# A minibinder for leucyl/phenylalanyl-tRNA--protein transferase

The binder covers a long surface on leucyl/phenylalanyl-tRNA--protein transferase from Bordetella bronchiseptica, running from a charged patch through a cleft of aromatic and polar residues to the target's N-terminal segment. It has 63 residues in three helices, and the loop after helix 1 lies in the cleft. Every structure and binding outcome described here is computed, not measured.

Target sequence: MKLPWLAADTPFPPVEQALRDPDGLLAAGADLSPERLAQAYAHGIFPWYAEGEPILWWSPDPRMVLACADFAPSHSLRKRLRALARTEHDPAARLQVRVDTAFARVLHECAAPRHGQPGTWISPAVQQAYRSWHAAGFVHSIETWIDGELAGGLYGVSLGRMFYGESMFARATDASKIALAHLVAFLRRHQVAWIDCQQQTGHLARLGARPVPRARFIEHIAHAVAQPRLPWRSGRLDSAGMLHPLPPANGVMM

Starting binder: KSKEEEEEDDEDFNFNFRQNLRKILKKSADSILDILEKSAKENGLSDEELESFRKFFERIRRR

Computed backbone of the complex, before any changes:
Amino acid sequence: MKLPWLAADTPFPPVEQALRDPDGLLAAGADLSPERLAQAYAHGIFPWYAEGEPILWWSPDPRMVLACADFAPSHSLRKRLRALARTEHDPAARLQVRVDTAFARVLHECAAPRHGQPGTWISPAVQQAYRSWHAAGFVHSIETWIDGELAGGLYGVSLGRMFYGESMFARATDASKIALAHLVAFLRRHQVAWIDCQQQTGHLARLGARPVPRARFIEHIAHAVAQPRLPWRSGRLDSAGMLHPLPPANGVMM
Amino acid sequence: KSKEEEEEDDEDFNFNFRQNLRKILKKSADSILDILEKSAKENGLSDEELESFRKFFERIRRR
């Protein structure tokens, strides 16, 4: 049994049954319900498929991981982050990082076509599934706002003390990396050791991500996802990784 | 800016933690089809499901 088709109540096979060619293809079928997604992510499995086609489920070996302690921004990004930190509590600051204030917009931006590619794996069906899972409290956006405009961000899945990066976008230089840096600060504050990066890419490797054997990844997440959930809430995220309430929409406290 | 800085700027516009799905599936389509043909009953596929899966990977391969 190399590629099972899953009915709604069929459990995932062990990740060791995933194909090596293509790397990590484990199963097809099932659905994108919050329950199915939670079971998948808790076992190191994620959906990745083309719109209008069968759902495909993956667990690659190796798995790409950014250890939060190993996050390695460039010298120029570090300098920018320090400058941002000095003014981040000033109501007049032009740049602000927020959590969960524009999730649907972040998701839409990540799904937008780029480099002439018509659509991404983040189809309308995938977007609806992750919006529903966000409403259930398991998917979060980290957003870079500049002059009141959404300039970049990322979204990902949070189960216990594990975070799974899904996608990011930037309209301004460094905007996605600034969001990632603030996410790393938040995760470190709450003893989250790893960000799952799923597959090896050059840009995440330059930020300190490294491949780990899938067996080590699975061992890590089995413990991490069993821990209490992180205290996610909408708000302003500061450079120390602390969340602050946003002022009311009428702007009395800025 | 250097090639590395331009690639970094382009990667700031990258939208996924995942590689190019179509390219990966196209590369492996023959291997996947072989697995399906050899183990259809072991994979629990009906004849209709197997044909649907076959059509999908044949379509991916053509593109």
């Amino acid at each position: 049994m190399k590629l099972p088709w899953l009915a709604a109540d069929t459990p995932f096979p062990p990740v060791e049954q995933a194909l090596r060619d293509p790397d990590g293809l484990l199963a097809a079928g099932a659905d994108l319900s919050p329950e199915r997604l939670a079971q998948a992510y808790a076992h190191g499995i994620f959906p990745w498929y083309a719109e209008g086609e069968p759902i495909l489920w993956w667990s690659p070996d190796p798995r790409m991981v950014l250890a939060c302690a190993d996050f390695a921004p460039s010298h120029s990004l570090r300098k920018r982050l320090r400058a941002l930190a000095r003014t981040e509590h000033d109501p007049a600051a032009r740049l602000q990082v927020r959590v969960d204030t524009a999730f649907a917009r972040v998701l839409h931006e990540c799904a937008a076509p780029r480099h002439g590619q018509p659509g991404t794996w983040i189809s309308p069906a995938v977007q609806q599934a992750y919006r529903s899972w966000h409403a259930a409290g398991f998917v979060h956006s980290i957003e870079t706002w500049i002059d009141g405009e959404l300039a970049g961000g990322l979204y990902g899945v949070s189960l216990g003390r594990m975070f799974y990066g899904e996608s990011m976008f930037a309209r301004a230089t460094d905007a996605s990396k600034i969001a990632l840096a603030h996410l790393v600060a938040f995760l470190r504050r709450h003893q989250v050791a790893w960000i799952d990066c799923q597959q090896q890419t050059g840009h995440l490797a330059r930020l300190g991500a490294r491949p780990v054997p899938r067996a080590r990844f699975i061992e890590h997440i089995a413990h991490a996802v069993a821990q209490p959930r992180l205290p996610w809430r909408s708000g302003r995220l500061d450079s120390a990784g602390m969340l602050h309430p946003l002022p009311p929409a009428n702007g009395v406290m800025m | 800016k250097s090639k590395e800085e331009e690639e970094e700027d382009d990667e700031d516009f990258n939208f996924n933690f995942r590689q190019n799905l179509r390219k990966i599936l196209k590369k492996s389509a023959d291997s996947i089809l072989d697995i399906l043909e050899k183990s259809a009953k072991e994979n629990g596929l009906s004849d209709e499901e197997l044909e649907s899966f076959r059509k999908f990977f044949e379509r991916i391969r053509r593109r």

Each variant is compared with the parent sequence, the best design up to that point.

## The central loop and its flanking helices

With D12E, F15Y and F56Y, predicted affinity is higher than for the starting binder. In helix 1, Asp12 pairs with target Lys177 but sits near the like charge of Asp174. The longer Glu12 instead hydrogen-bonds to target Ser176 and rests against Ala170 and His203, which may relieve repulsion. Loop residue Tyr15 gains a hydrogen bond to the target's Cys110 backbone, while Tyr56 in helix 3 keeps the contact with target Glu53. All three mutations carry forward.

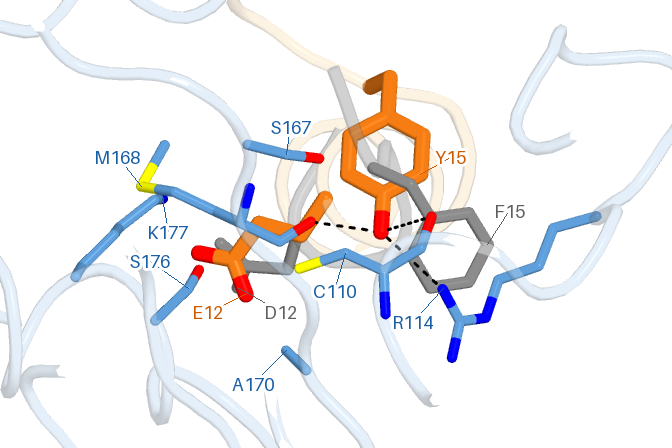
F15Y and D12E, with old side chains in gray, new ones in orange and target residues, including Cys110, Ser176 and Lys177, in blue. Throughout, dashed lines are the polar contacts of just the one model drawn; some don't hold up in repeat predictions, and the text doesn't count them.

The variant D9F, N16E, R18A scores far below the parent sequence and yields no reliable complex. In the parent, binder Arg18 lies against target Phe46, Trp48 and Trp121 and forms a salt bridge with Glu166. Alanine has neither the reach nor the charge for this, a plausible cause, although the new loop charge at 16 or the ring at 9 could contribute.

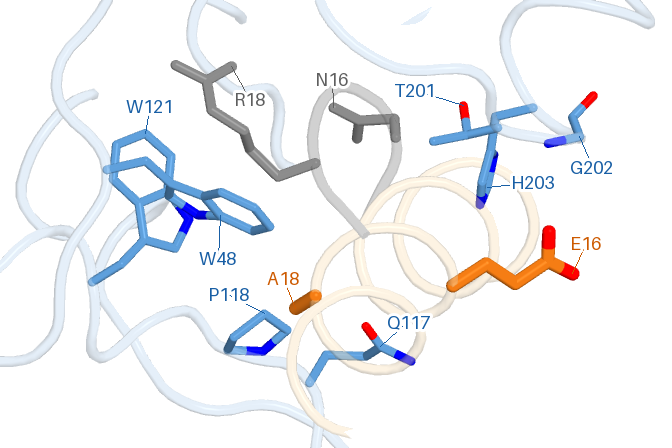
R18A and N16E laid onto the parent pose, near target Trp48, Trp121 and Thr201.

Together, Q19E, L25I, F53Y and F57P are predicted to be strongly deleterious. The binder shifts, and loop position 19 loses its hydrogen bonds to target Gln199 and Gln200. Binder Ile25 trades target Leu56 for Trp48, and binder Tyr53 keeps target Trp5 but exchanges Leu3 and Ala28 for Pro54. Proline at 57 may also distort helix 3.

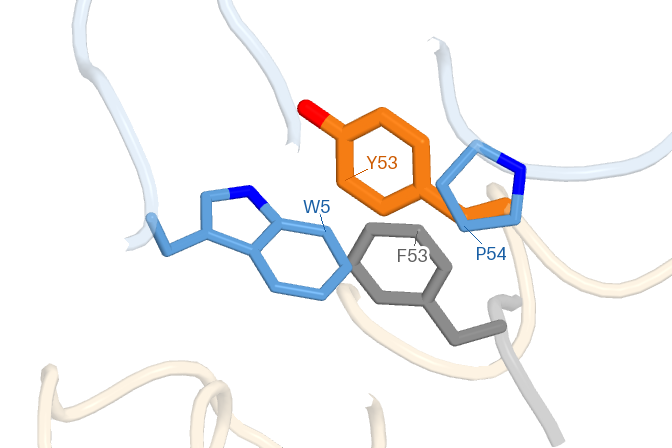
F53Y beside target Trp5 and Pro54, with the parent laid onto the new pose.

Combining E4D, D10S, N16S and F53L is predicted to be beneficial. The smaller Ser16 preserves the loop's backbone hydrogen bond to target Thr201 and contacts Leu204 in place of Met168 and His203. Binder Leu53 stays against target Trp5 and Ala28, swapping Leu3 for Pro54. Positions 4 and 10 have little or no contact, so a better fit at 16 or 53 seems the likelier explanation. All four join the parent sequence.

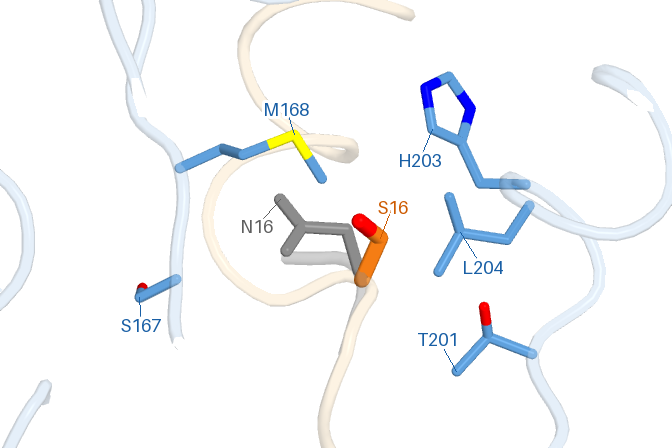
N16S among target Met168, Thr201, His203 and Leu204.

Predicted affinity is far lower with Y15F, S16L, Q19S and N20F, and the binder cannot be placed with confidence. In the parent loop, Tyr15 leans on target Arg114, Ser16 bonds to target Thr201, and Gln19 holds target Gln199 and Gln200. Leucine may crowd position 16, and serine may be too short at 19, but the effects cannot be separated.

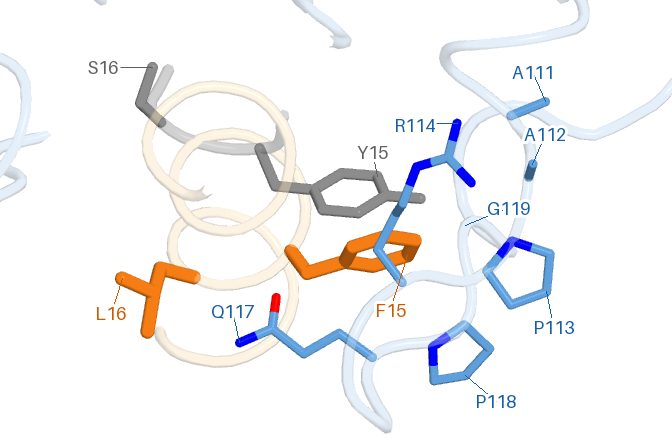
Y15F and S16L laid onto the parent pose, near target Arg114 and Gln117.

## The target's N-terminal segment

The pair S39Q and G44E scores above the parent sequence. Ser39 in helix 2 only grazes the target, whereas glutamine reaches target Lys2 and Leu3 and hydrogen-bonds to the Leu3 backbone. In the following binder loop, Glu44 makes a salt bridge with target Lys2 where glycine has no lasting contact. Longer polar side chains appear to bridge a gap here, and both are kept.

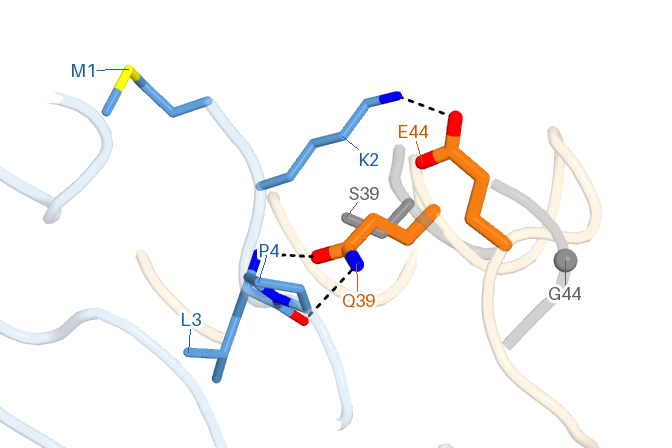
S39Q and G44E beside target residues Met1 to Pro4.

## The aromatic cleft around target Glu166

E11K with R18I is predicted to be deleterious. Binder Ile18 contacts target Thr120 and Trp121 but gives up Phe46, Trp48, the Glu166 salt bridge and the Gln198 hydrogen bond, and the binder moves. Lys11 in helix 1 only brushes target His203, so losing the cation in the cleft is the more probable cause.

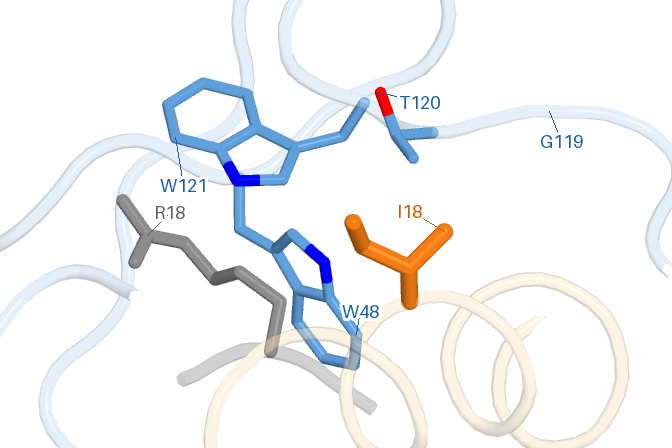
R18I near target Trp48, Thr120 and Trp121, with the parent laid onto the new pose.

A variant carrying D9N, E11A, R18F and E44F scores below the parent sequence. In a shifted pose, binder Phe18 lies by target Ala50, Gly119 and Thr120, away from arginine's aromatic partners. The salt bridges from binder positions 9, 18 and 44 to target Lys177, Glu166 and Lys2 all disappear. A new contact between binder Ala11 and target His203 apparently does not compensate.

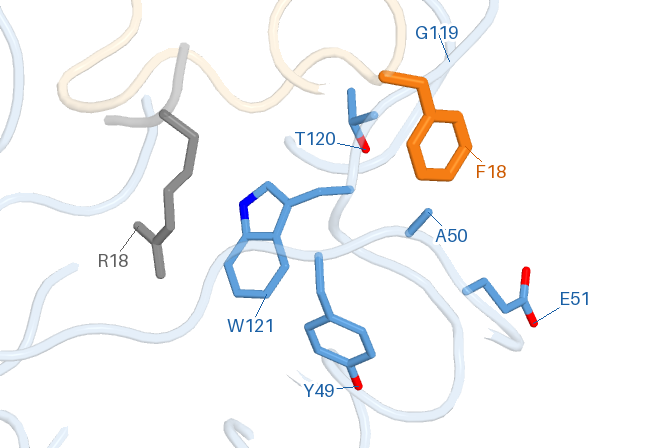
R18F near target Ala50, Gly119 and Thr120, with the parent laid onto the new pose.

The combination of F13Y, R18K and D34S is predicted to be neutral and is not adopted. Binder Lys18 keeps the aromatic contacts, the salt bridge to target Glu166 and the hydrogen bond to Gln198. This suggests that the cleft suits a long, flexible cation, which can lie against rings while reaching a carboxylate. Binder Tyr13 loses target Arg114, and position 34 stays off the interface.

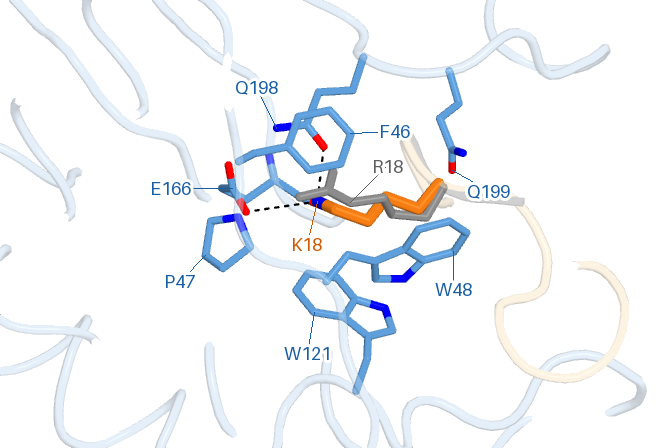
R18K among target Phe46, Trp48, Trp121 and Glu166.

## Helix 1 and the pocket beside target Met168

Predicted affinity is essentially unchanged by F13Y and S31N, so the parent sequence stays. Tyr13 sits more loosely against target Arg114 and Ala170 than phenylalanine does, while Asn31 in helix 2 gains a hydrogen bond to the target's Asp21 backbone. The effects may cancel, or both may be small.

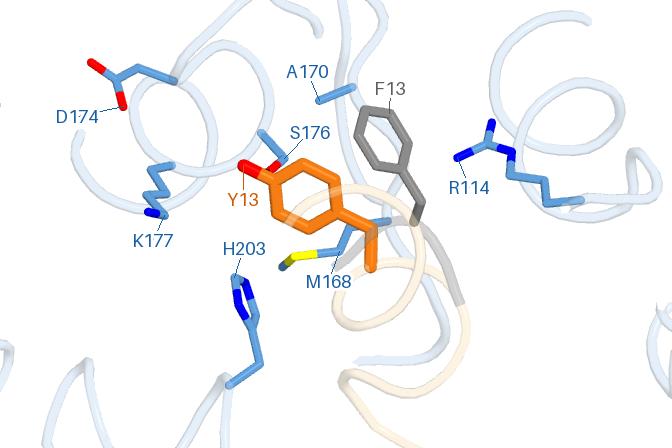
F13Y near target Arg114, Met168 and Ala170.

With E5N, E8K, D9E and E49W, the design scores below the parent sequence. Helix 1 loses the hydrogen bond from Glu5 to target Ser76 and the salt bridges from Glu8 and Asp9 to target Arg206 and Lys177. Binder Trp49 contacts target Trp5, as the glutamate does. Poorer charge pairing along helix 1 is a reasonable explanation.

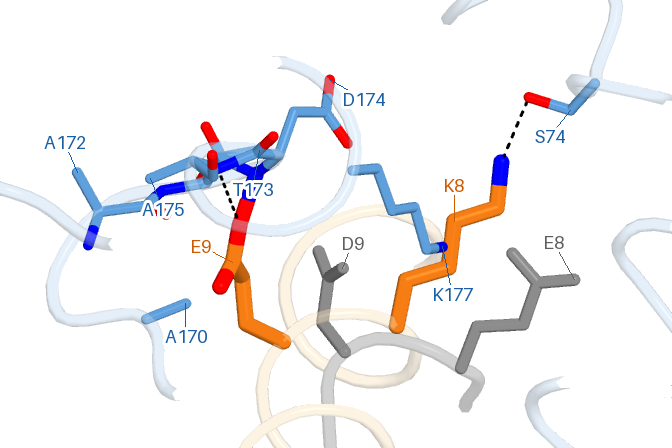
D9E and E8K near target Thr173, Asp174 and Lys177.

The set E8D, D9L, F17H and Q39E is predicted to be deleterious. Binder Phe17 fills a pocket formed by target residues 165 to 168, Cys197 and Leu204, with a backbone hydrogen bond to Gln199. The smaller, more polar His17 leaves that pocket as the pose changes, which suggests a need for a hydrophobic ring. However, the salt bridges at 8 and 9 also go. Binder Glu39 retains glutamine's contacts.

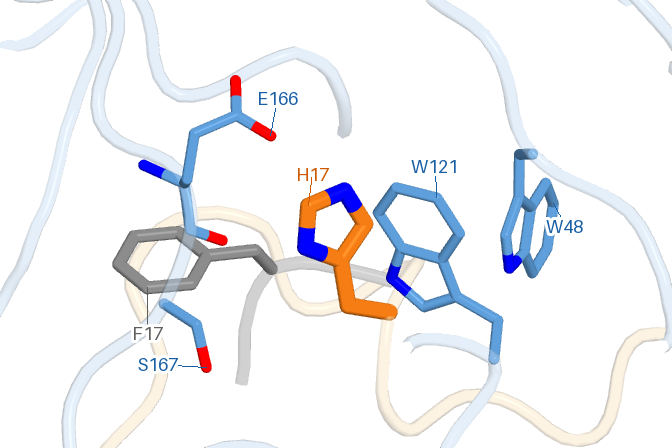
F17H near target Trp48, Trp121 and Glu166, with the parent laid onto the new pose.

## The cleft and the outer contacts

R18Y and L21F give a much lower predicted affinity. Binder Tyr18 ends up against target Thr120 and Trp121, without the Glu166 salt bridge. In helix 2, the bulkier Phe21 keeps target Trp48 and Tyr49 but trades Ala50 for Trp58. The binder shifts and its Ser16 loses the bond to target Thr201, so the disturbance seems to spread along the loop.

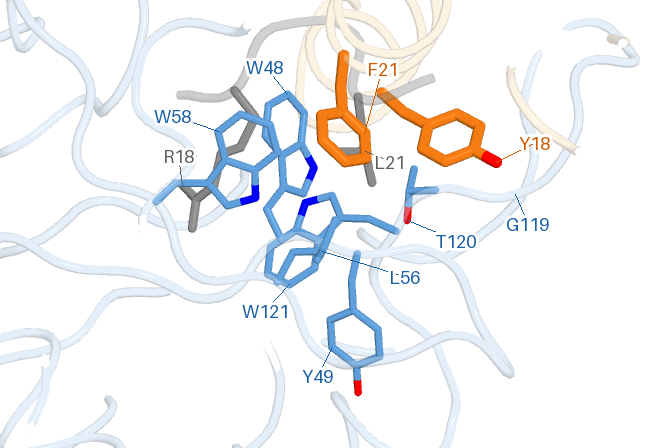
R18Y and L21F near target Trp48, Trp58 and Trp121, with the parent laid onto the new pose.

The variant E12N, E44F, R59A scores far below the parent sequence. Binder Asn12 makes a backbone hydrogen bond with target Ala170 in place of glutamate's contacts with Ser176 and His203. Positions 44 and 59 lose their salt bridges to target Lys2 and Glu53. Giving up three widely separated polar contacts at once may explain the size of the drop.

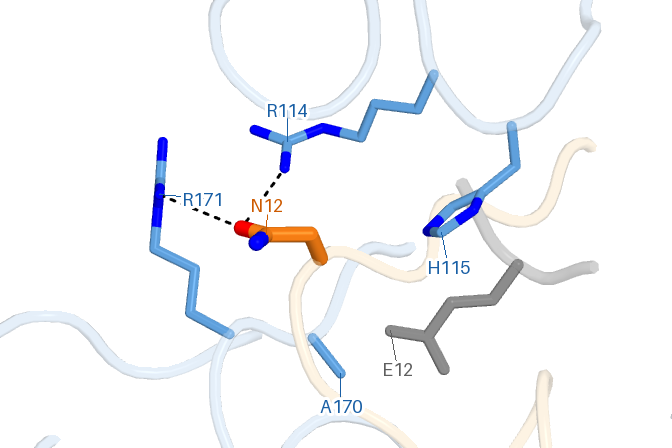
E12N near target Arg114 and Ala170, with the parent laid onto the new pose.

Introducing E5N, R18Y, N20F and L36V is predicted to be strongly deleterious, and no dependable pose emerges. Judging from the parent, tyrosine removes the charge that pairs with target Glu166, and phenylalanine cannot replace the polar side chain of binder Asn20, which hydrogen-bonds to target Gln117. The bond from position 5 to target Ser76 may also suffer.

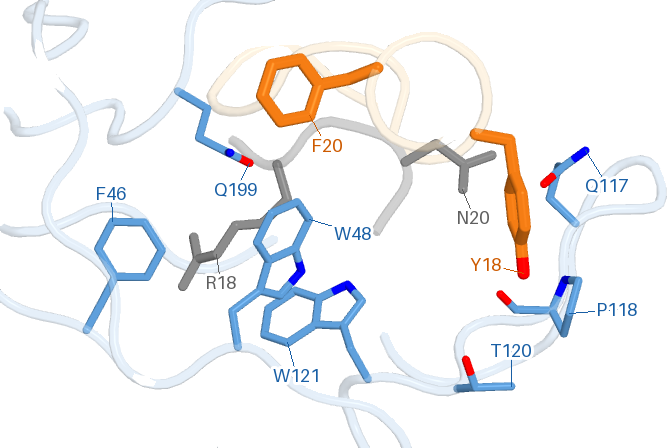
R18Y and N20F laid onto the parent pose, near target Trp48, Gln117 and Trp121.

For E5D, I32R, L36F and L53Q, predicted affinity is far lower, again without a trustworthy complex. In the parent, binder Ile32 rests on target Pro22, and binder Leu53 on target Trp5, Ala28 and Pro54. Polar replacements probably suit these nonpolar surfaces poorly and, along with the larger Phe36, could upset the packing of the binder's own helices.

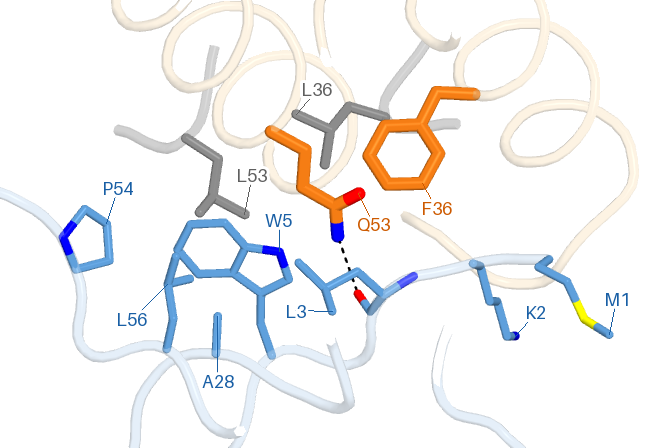
L53Q and L36F near target Leu3, Trp5, Ala28 and Pro54.

## The whole interface

The best design carries E4D, D10S, D12E, F15Y, N16S, S39Q, G44E, F53L and F56Y. It scores far above the starting binder, and its interface is predicted with confidence.

Final binder: KSKDEEEEDSEEFNYSFRQNLRKILKKSADSILDILEKQAKENELSDEELESLRKYFERIRRR

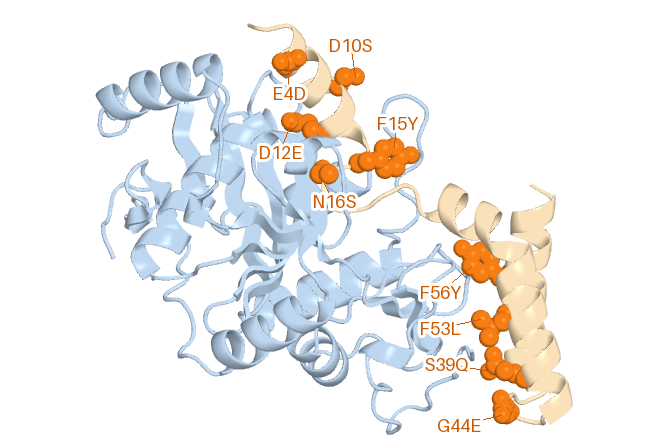
The final complex, with the target in pale blue, the binder in pale orange and side chains that differ from the start as orange spheres.

Because every variant combines mutations, preferences at single positions are inferences. In the binder's central loop, the predictions favor a small polar residue at 16, phenylalanine at 17 for the pocket by target Met168, and glutamine at 19 against target Gln199. Position 18 has the most support: arginine or lysine reaches target Glu166 among the aromatic rings, and every variant with an uncharged residue there scores below its parent.

Around that loop, the predictions favor aliphatic side chains at binder positions 21, 25, 32 and 53, and acidic ones at 5, 8, 9 and 12 facing target Ser76, Arg206, Lys177 and Ser176. They also favor Gln39 and Glu44 against the target's N-terminal segment, and Arg59 opposite target Glu53. They argue against adding hydrophobic bulk at 16 or 20, placing strongly polar residues at 32 or 53, putting proline within helix 3, or removing the outer salt bridges.